# Designing a nanobody against a BTB domain-containing protein

Target, a BTB domain-containing protein from Neoptera: MASPKDPQQFCVRWNSYQSNLQSAFPKLLTNEHFVDVTLACESRMVKCHKVVLSACSAYFEKLLVQNPCQHPIIFMKDMKYWEVQALVDFMYKGEVNVTQDELASLLKAAEALEVRGLCGQQV

Starting nanobody, numbered sequentially along the chain: QVQLVESGGGLVQAGASLRLSCAASGSTSGLLVFRAGWYRQAPGKQRELVAAISMLTGNANYADSVKGRFTISRDRAKNMVYLQMNSLKPEDTAVYYCNFNYIGGGIIENSWGQGTQVTVSS

Predicted complex (target, then binder):
């Protein structure tokens, strides 16, 4: 029992906090709200968020932390647009639909970008 | 889930070599194994990464404590992974576990082996 001088504290918890954030980020991507980085690939562009890319990719984390810029454009050389788009969808949603024939190519692109969840288990 | 079997552990003197192997104990048909690794756990310590390899590209990475002494390799066709351990030190004493990351049925999964003991006496 706490002393009379140290009032007890209560944990106020939002039980759906994680699921709320998980649903919010894809909407920010679709609506392009607060976007602060552009991935350029095959003459197309994907506008997205540094915080999501950095949280989901060690490659982007290192690059963006070391090179502060208000809205960088990152050229995705030697990658196909569908691979970039699929990996961004994976980073925002935690899943992506691809065909069997596309899977090896996607995983090689994920390895190049060090995408967490596709680069193996961290202990 | 894929069941993994490690082999090649044992008791050796400092400076000796061992080669660990890891294979699935059944069919891997219909699975894409894309990454494999070796981890180790000494008594009273947390499990740590030793080496990992992309099954797709062959790119490998190593813990600093084993660079230059250990080599990870794979046989992509057989879905096997190996760890060549040279210049063994007493500090390398641990249970060594292999881990595969794979996709089957649209799900990313991983499997761990039961472990193989490596003991290096001084």
């Amino acid at each position: 029992m706490a002393s009379p001088k140290d009032p007890q504290q209560f944990c106020v918890r939002w039980n759906s906090y994680q699921s709320n954030l998980q649903s919010a980020f894809p909407k920010l991507l679709t609506n392009e709200h607060f976007v602060d980085v552009t991935l350029a690939c095959e003459s197309r562009m994907v506008k997205c968020h540094k915080v999501v890319l950095s949280a989901c990719s060690a490659y982007f984390e290192k690059l963006l932390v070391q090179n502060p810029c208000q809205h960088p454009i990152i050229f995705m050389k030697d990658m196909k647009y569908w691979e970039v788009q699929a990996l961004v969808d994976f980073m925002y949603k935690g899943e992506v639909n691809v065909t069997q024939d596309e899977l090896a190519s996607l995983l090689k692109a994920a390895e190049a970008l060090e995408v967490r969840g596709l680069c193996g288990q961290q202990v | 889930q894929v069941q993994l079997v490690e082999s090649g552990g044992g008791l050796v003197q400092a400076g000796a070599s061992l080669r660990l192997s890891c294979a699935a104990s059944g069919s891997t048909s219909g699975l894409l194994v894309f990454r494999a690794g070796w981890y180790r756990q000494a008594p009273g310590k947390q499990r740590e990464l030793v080496a990992a390899i992309s099954m797709l590209t062959g790119n490998a990475n190593y813990a600093d404590s084993v660079k230059g002494r250990f080599t990870i390799s794979r046989d992509r066709a057989k879905n096997m992974v190996y760890l060549q351990m040279n210049s063994l030190k007493p500090e390398d004493t641990a249970v060594y576990y292999c881990n595969f990351n794979y996709i089957g049925g649209g799900i990313i999964e991983n499997s761990w082996g039961q472990g193989t003991q490596v003991t290096v006496s001084s």

All structures and binding effects described here are computed, not measured.

## 1. Position 54

What happens when the nanobody takes the mutation S54→A in CDR2?

Prediction: The candidate ranks higher and becomes the parent sequence. Serine hydrogen-bonds to the target's helical residue E111, whereas alanine only grazes it. Nearby, the binder's L56 gains contact with target A104, while its N101 eases away from target G120. The hydroxyl may be dispensable because the binder's T57 and N59 also hydrogen-bond to E111.

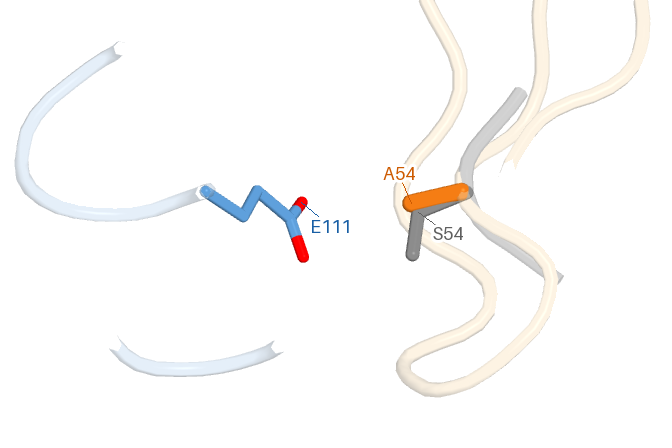
S54→A beside target E111, with the old side chain in gray, the new one in orange and the target in blue. The close-ups each come from a single predicted structure, whose polar contacts are dashed; the text follows the consensus of the predictions, so the two can differ.

## 2. Positions 59, 101 and 103

How does N59→F in CDR2 fare together with N101→G and I103→W in CDR3?

Prediction: The loss is large, and the candidate cannot be placed reliably on the target. Phenylalanine cannot replace N59's hydrogen bond to target E111, and tryptophan may be too bulky where I103 meets target L103 and L107. Glycine also loosens the loop, so no single mutation can be blamed.

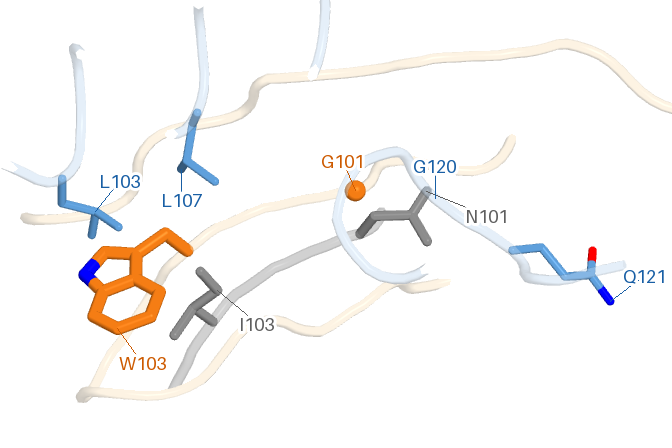
I103→W and N101→G with target L103, L107, G120 and Q121.

## 3. Positions 32, 56 and 59

What follows from L32→K in CDR1, combined with L56→I and N59→P in CDR2?

Prediction: This candidate ranks far lower, with no trustworthy model of the complex. In the parent sequence, L32 lies against target L103 and L107, a greasy surface that probably disfavors lysine's charge. Isoleucine reshapes the side chain touching target A104, L107 and K108, and proline gives up the hydrogen bond to E111.

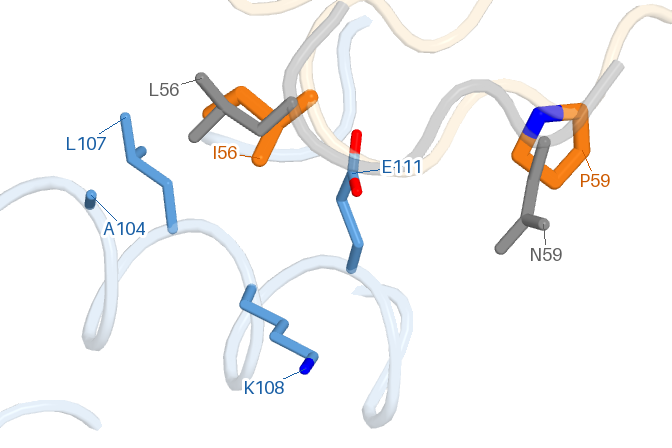
L56→I and N59→P with target A104, L107, K108 and E111.

## 4. Positions 29, 59 and 103

Where do S29→D, N59→R and I103→V, one in each CDR, leave the design?

Prediction: The candidate underperforms in silico, and its position on the target is uncertain. S29 has no lasting target contact to lose. Arginine could in principle pair with target E111, but it is much longer than the asparagine that bonds there. Valine, meanwhile, trims a hydrophobic contact.

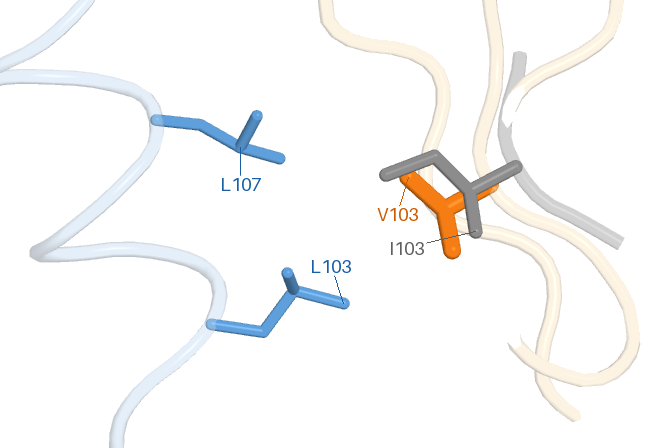
I103→V with target L103 and L107.

## 5. Position 103

What does I103→V do alone?

Prediction: It is predicted to be deleterious. The binder's isoleucine spans target L103 and L107, while valine, one carbon smaller, reaches only L103. Poorer coverage of this hydrophobic patch is the likely cost in this parent sequence.

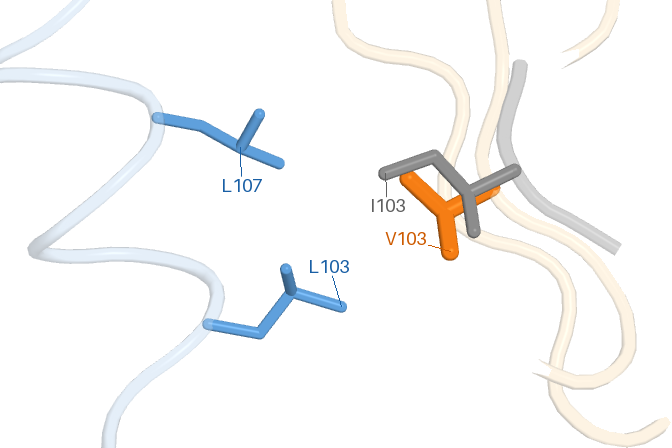
The single mutation I103→V beside target L103 and L107.

## 6. Position 101

How does the design respond to N101→H in CDR3?

Prediction: The candidate is predicted to bind more weakly. Asparagine only brushes target G120, whereas histidine rests against this loop residue and hydrogen-bonds to its backbone. The contacts do not explain the loss, and they show that an added hydrogen bond need not improve a design.

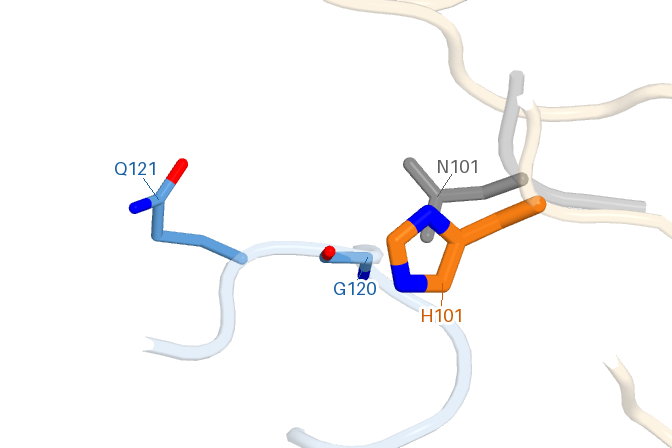
N101→H near target G120 and Q121.

## 7. Positions 56, 99 and 101

What comes of L56→V in CDR2 with N99→T and N101→S in CDR3?

Prediction: Together they bring a predicted loss. Leucine at 56 covers target A104, L107 and K108, but valine keeps only L107. The binder's I103 also loses L107, serine at 101 gives up a faint touch on target G120, and position 99 has no stable contact either way. Thinner packing along the target's helix is a plausible cause.

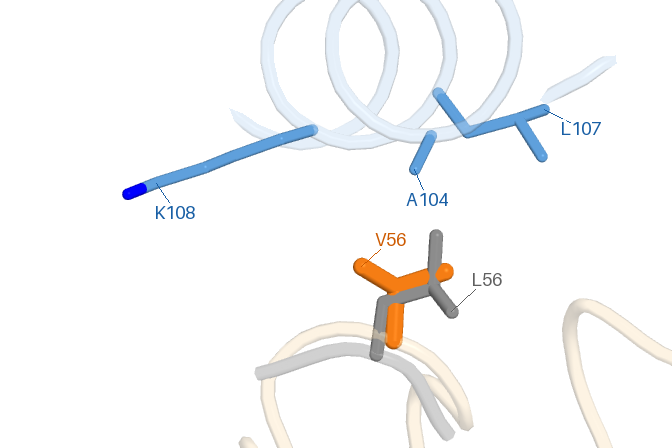
L56→V with target A104, L107 and K108.

## 8. Positions 30, 34 and 104

What is the effect of G30→E and F34→I in CDR1, together with G104→L in CDR3?

Prediction: The gain is large, and all three mutations enter the parent sequence. Phenylalanine at 34 contacts target L107 and L118; isoleucine instead meets C119 and G120 in the target's loop. The binder's N101 now settles against G120 and hydrogen-bonds to its backbone, although I103 loses target L107.

A smaller residue at 34 may let that loop sit closer. Positions 30 and 104 make no sustained target contact before or after, but they could shape the CDRs, so the credit belongs to the set.

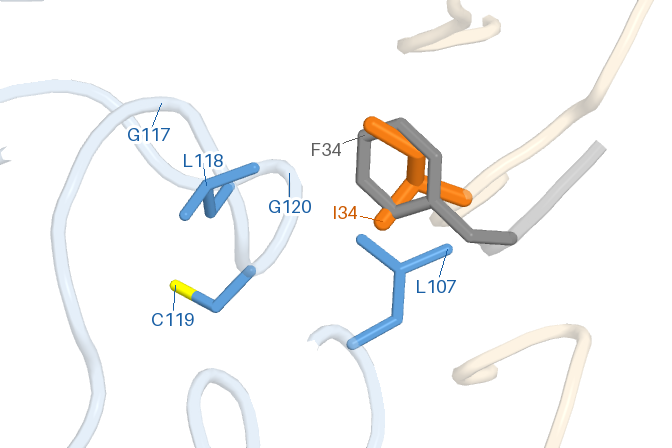
F34→I with target L107 and G117 through G120.

## 9. Positions 32, 35 and 54

How do L32→I and R35→H in CDR1 combine with A54→E in CDR2?

Prediction: The candidate ranks far lower, and the nanobody shifts on the target. Glutamate at 54 reaches the backbone of target G120 but sits close to E111, where like charges probably repel. Isoleucine at 32 scarcely reaches target L103, and histidine keeps G120 but loses arginine's contact with Q121.

The binder's I34 also leaves target C119 and G120, and N101 loses its backbone bond. A new contact between binder L49 and target V123 evidently does not compensate.

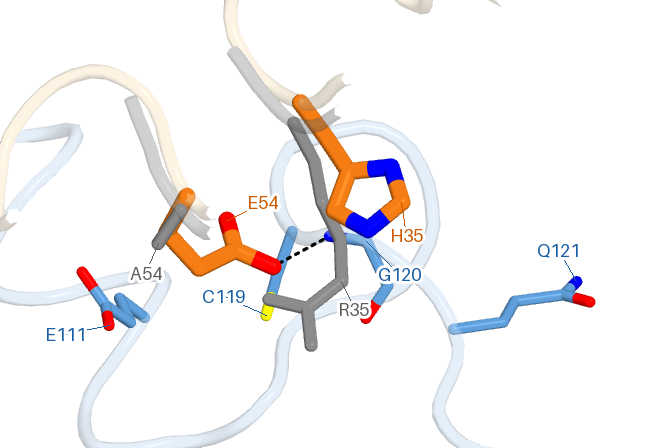
R35→H and A54→E with target E111, C119, G120 and Q121.

## 10. Positions 34, 54 and 110

What if I34→Y and A54→S are joined by N110→E in CDR3?

Prediction: A large loss is predicted, with no dependable binding geometry. Tyrosine may crowd target C119 and G120, where isoleucine fits. Serine restores the residue that ranked below alanine in the first candidate, and glutamate adds charge at a position only just touching target Q122.

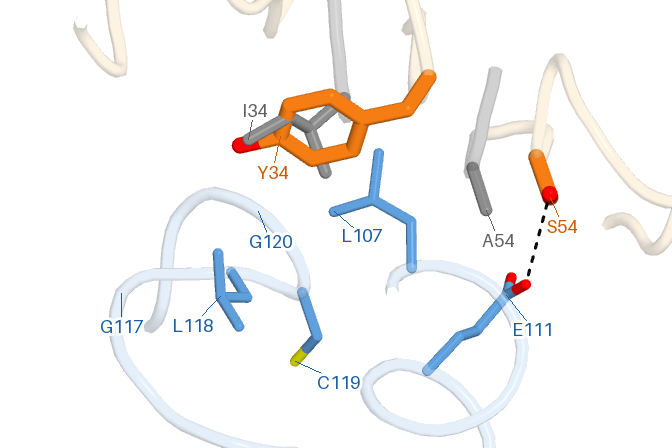
I34→Y and A54→S with target L107, E111 and G117 through G120.

## 11. Positions 34, 57 and 59

How does I34→T fare alongside T57→M and N59→L in CDR2?

Prediction: It underperforms in silico by a wide margin. Methionine touches target K108 and E111 and leucine finds no stable partner, so the hydrogen bonds from 57 and 59 to E111 disappear. Threonine at 34 trades target C119 and G120 for L107 and a bond to the L118 backbone.

The binder's I103 regains target L107, but N101 loses its bond to G120. Leaving the E111 carboxylate without its polar partners is probably costly.

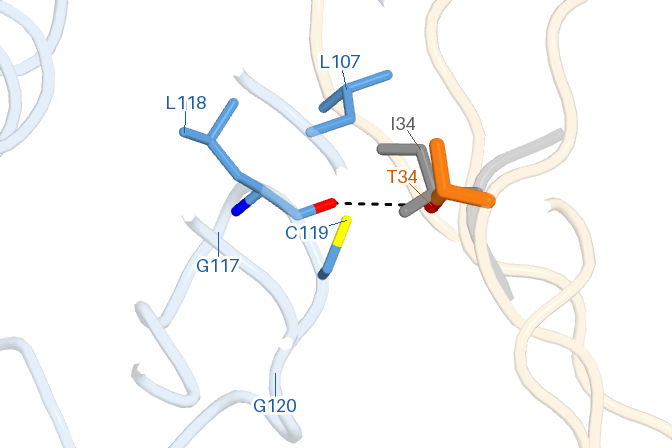
I34→T with target L107 and G117 through G120.

## 12. Position 101

What does N101→Y do by itself?

Prediction: The candidate ranks lower. In the current parent sequence, asparagine hydrogen-bonds to target Q122 and the G120 backbone. Tyrosine still touches G120 but bonds to the G117 backbone instead. The binder's I108 loses target G117 and L118, and I34 exchanges G120 for L107, suggesting that the ring displaces its neighbors.

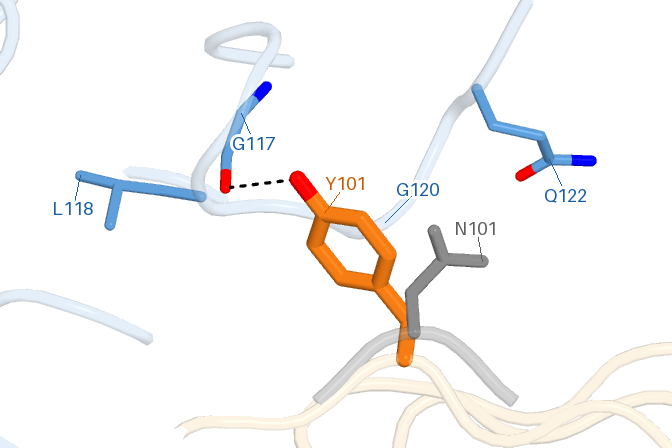
N101→Y with target G117, L118, G120 and Q122.

## 13. Positions 35, 57 and 101

What happens when R35→P and T57→L accompany N101→Y?

Prediction: The combination is predicted to be strongly deleterious, and no convincing complex emerges. Proline removes the long side chain lying along target G120 and Q121 and may distort the binder's backbone. Leucine cannot hydrogen-bond to target E111. Since tyrosine alone costs less, these additions probably deepen the loss.

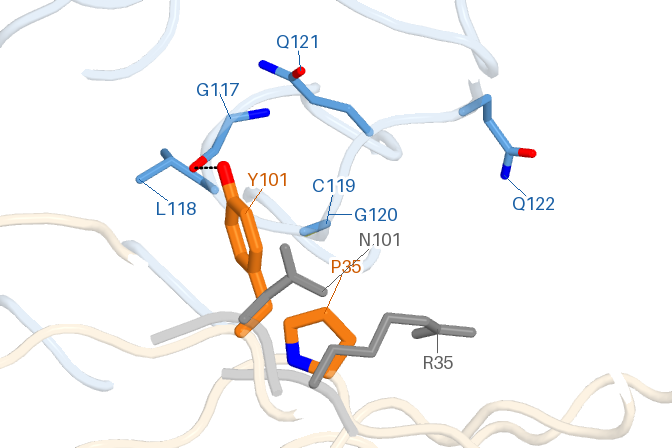
R35→P and N101→Y with target G117 through Q122.

## 14. Positions 32, 59 and 108

How does the design take L32→K and N59→G, plus I108→V in CDR3?

Prediction: It is predicted to bind much more weakly, in an arrangement that remains unresolved. Lysine again brings charge toward target L103, and glycine has no side chain to offer E111. Valine shortens the residue that nestles against target F90, G117 and L118. Any of these could contribute.

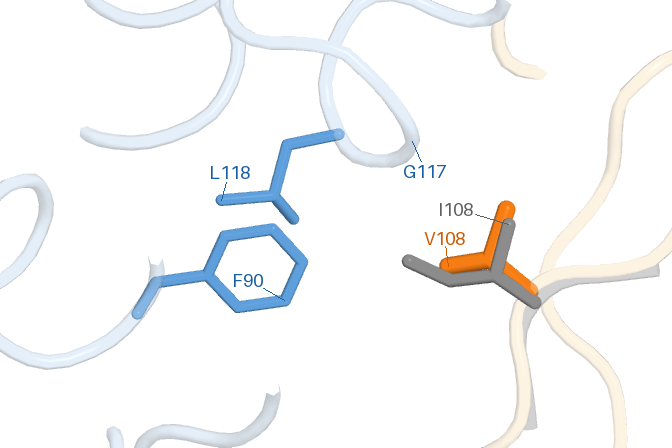
I108→V, overlaid on the parent sequence's pose, with target F90, G117 and L118.

## 15. Positions 32, 57 and 108

What results from L32→Y, T57→A and I108→F?

Prediction: The candidate falls far below the parent sequence and cannot be positioned with confidence. Aromatic rings may fit poorly where leucine meets target L103 and isoleucine meets F90, G117 and L118. Alanine also removes a hydroxyl that bonds to target E111, so bulk need not be the cause.

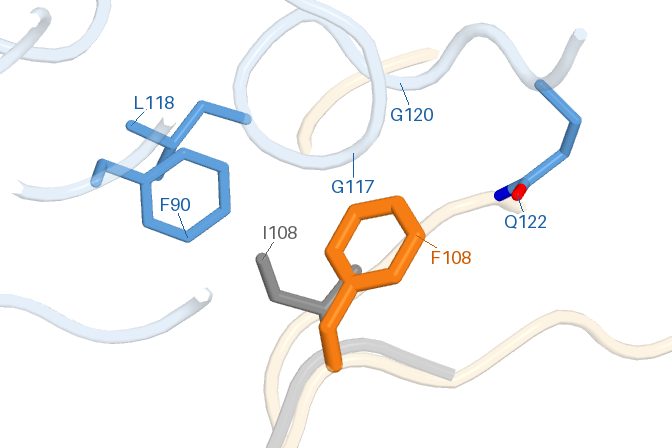
I108→F, overlaid on the parent sequence's pose, with target F90, G117, L118, G120 and Q122.

## 16. Positions 34, 54 and 57

Where does the combination of I34→F, A54→V and T57→E rank?

Prediction: It ranks much lower, without a reliable docking arrangement. Phenylalanine returns the starting ring to a position now facing target C119 and G120. Valine adds bulk beside target E111, and glutamate replaces one of E111's hydrogen-bond donors with a like charge. Crowding and repulsion are both plausible.

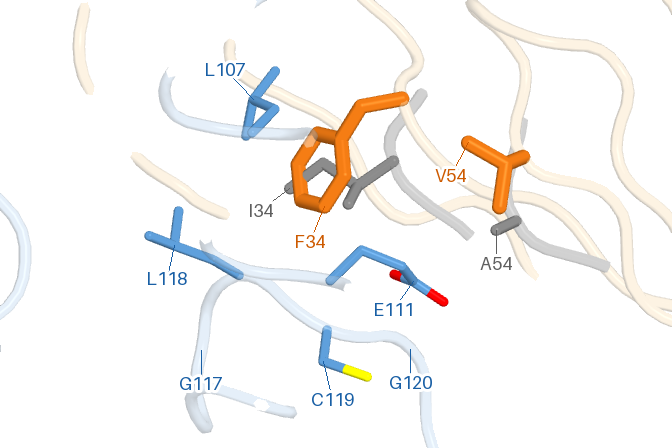
I34→F and A54→V with target L107, E111 and G117 through G120.

## 17. Positions 34, 35 and 101

What do I34→N, R35→Y and N101→R do together?

Prediction: They produce a large predicted loss and leave the binding mode uncertain. All three positions face the target's loop from C119 to Q122. Asparagine makes 34 polar, tyrosine stiffens 35, and arginine may overshoot the bonding partners of N101, though these effects cannot be separated.

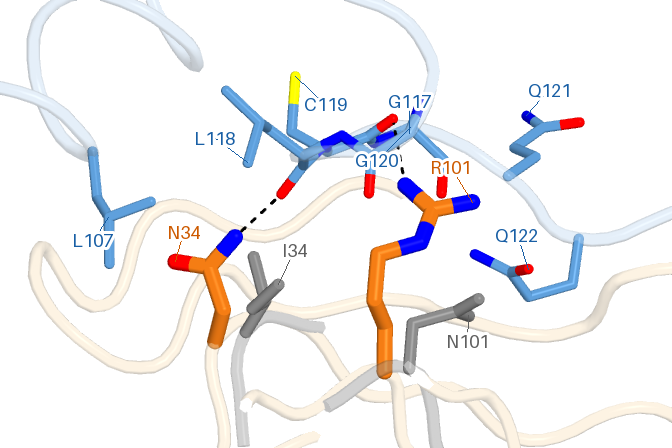
N101→R and I34→N with target L107 and G117 through Q122.

## 18. Position 101

And what of N101→I alone?

Prediction: This mutation is predicted to be strongly deleterious. Isoleucine still touches target G120, but its side chain cannot hydrogen-bond to that backbone or to Q122. The binder's I34 moves from target C119 and G120 to L107, while R35 trades Q121 for contact and a backbone bond with C119. Asparagine's compact amide appears to help organize this part of the interface.

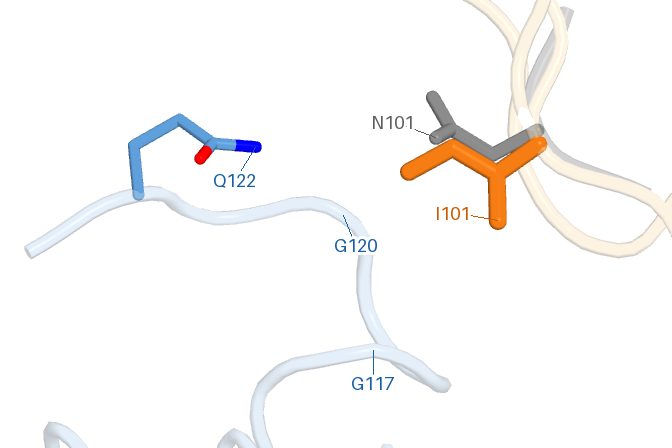
N101→I with target G117, G120 and Q122.

## What this target wants from a binder

The best design is candidate 8, carrying G30→E, F34→I, S54→A and G104→L. It ranks far higher than the starting nanobody, and its predicted interface is of moderate confidence.

Its sequence is: QVQLVESGGGLVQAGASLRLSCAASGSTSELLVIRAGWYRQAPGKQRELVAAIAMLTGNANYADSVKGRFTISRDRAKNMVYLQMNSLKPEDTAVYYCNFNYILGGIIENSWGQGTQVTVSS

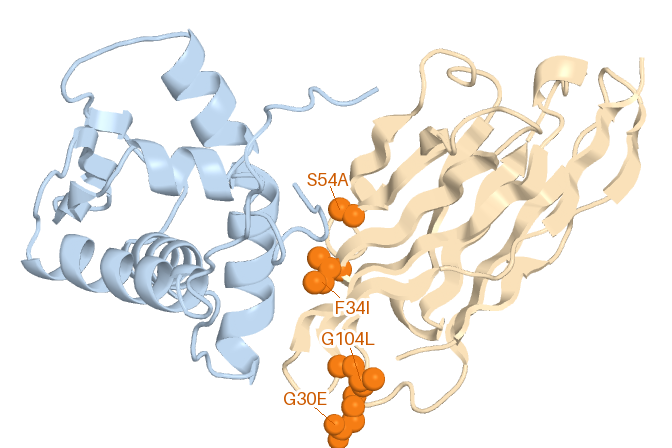
The final complex, with the target in pale blue, the binder in pale orange and the mutated side chains as orange spheres.

The predictions favor medium-sized aliphatic side chains against the target's hydrophobic surfaces: binder L32 on L103, L56 on A104, L107 and K108, and I108 on F90, G117 and L118. Around target E111, they favor a small alanine at 54 and neutral hydrogen-bond donors, T57 and N59.

Along the target's loop, they favor binder I34 against C119 and G120, R35 along G120 and Q121, and N101 bonding to Q122 and the G120 backbone. Position 101 is the best tested, since histidine, tyrosine and isoleucine each rank below asparagine as single mutations.

The predictions argue against acidic residues near target E111, removing its polar partners, placing charge or rings at binder 32, and shortening binder 56 or 103. Apart from I103→V, these cautions come from combined mutations and are less certain.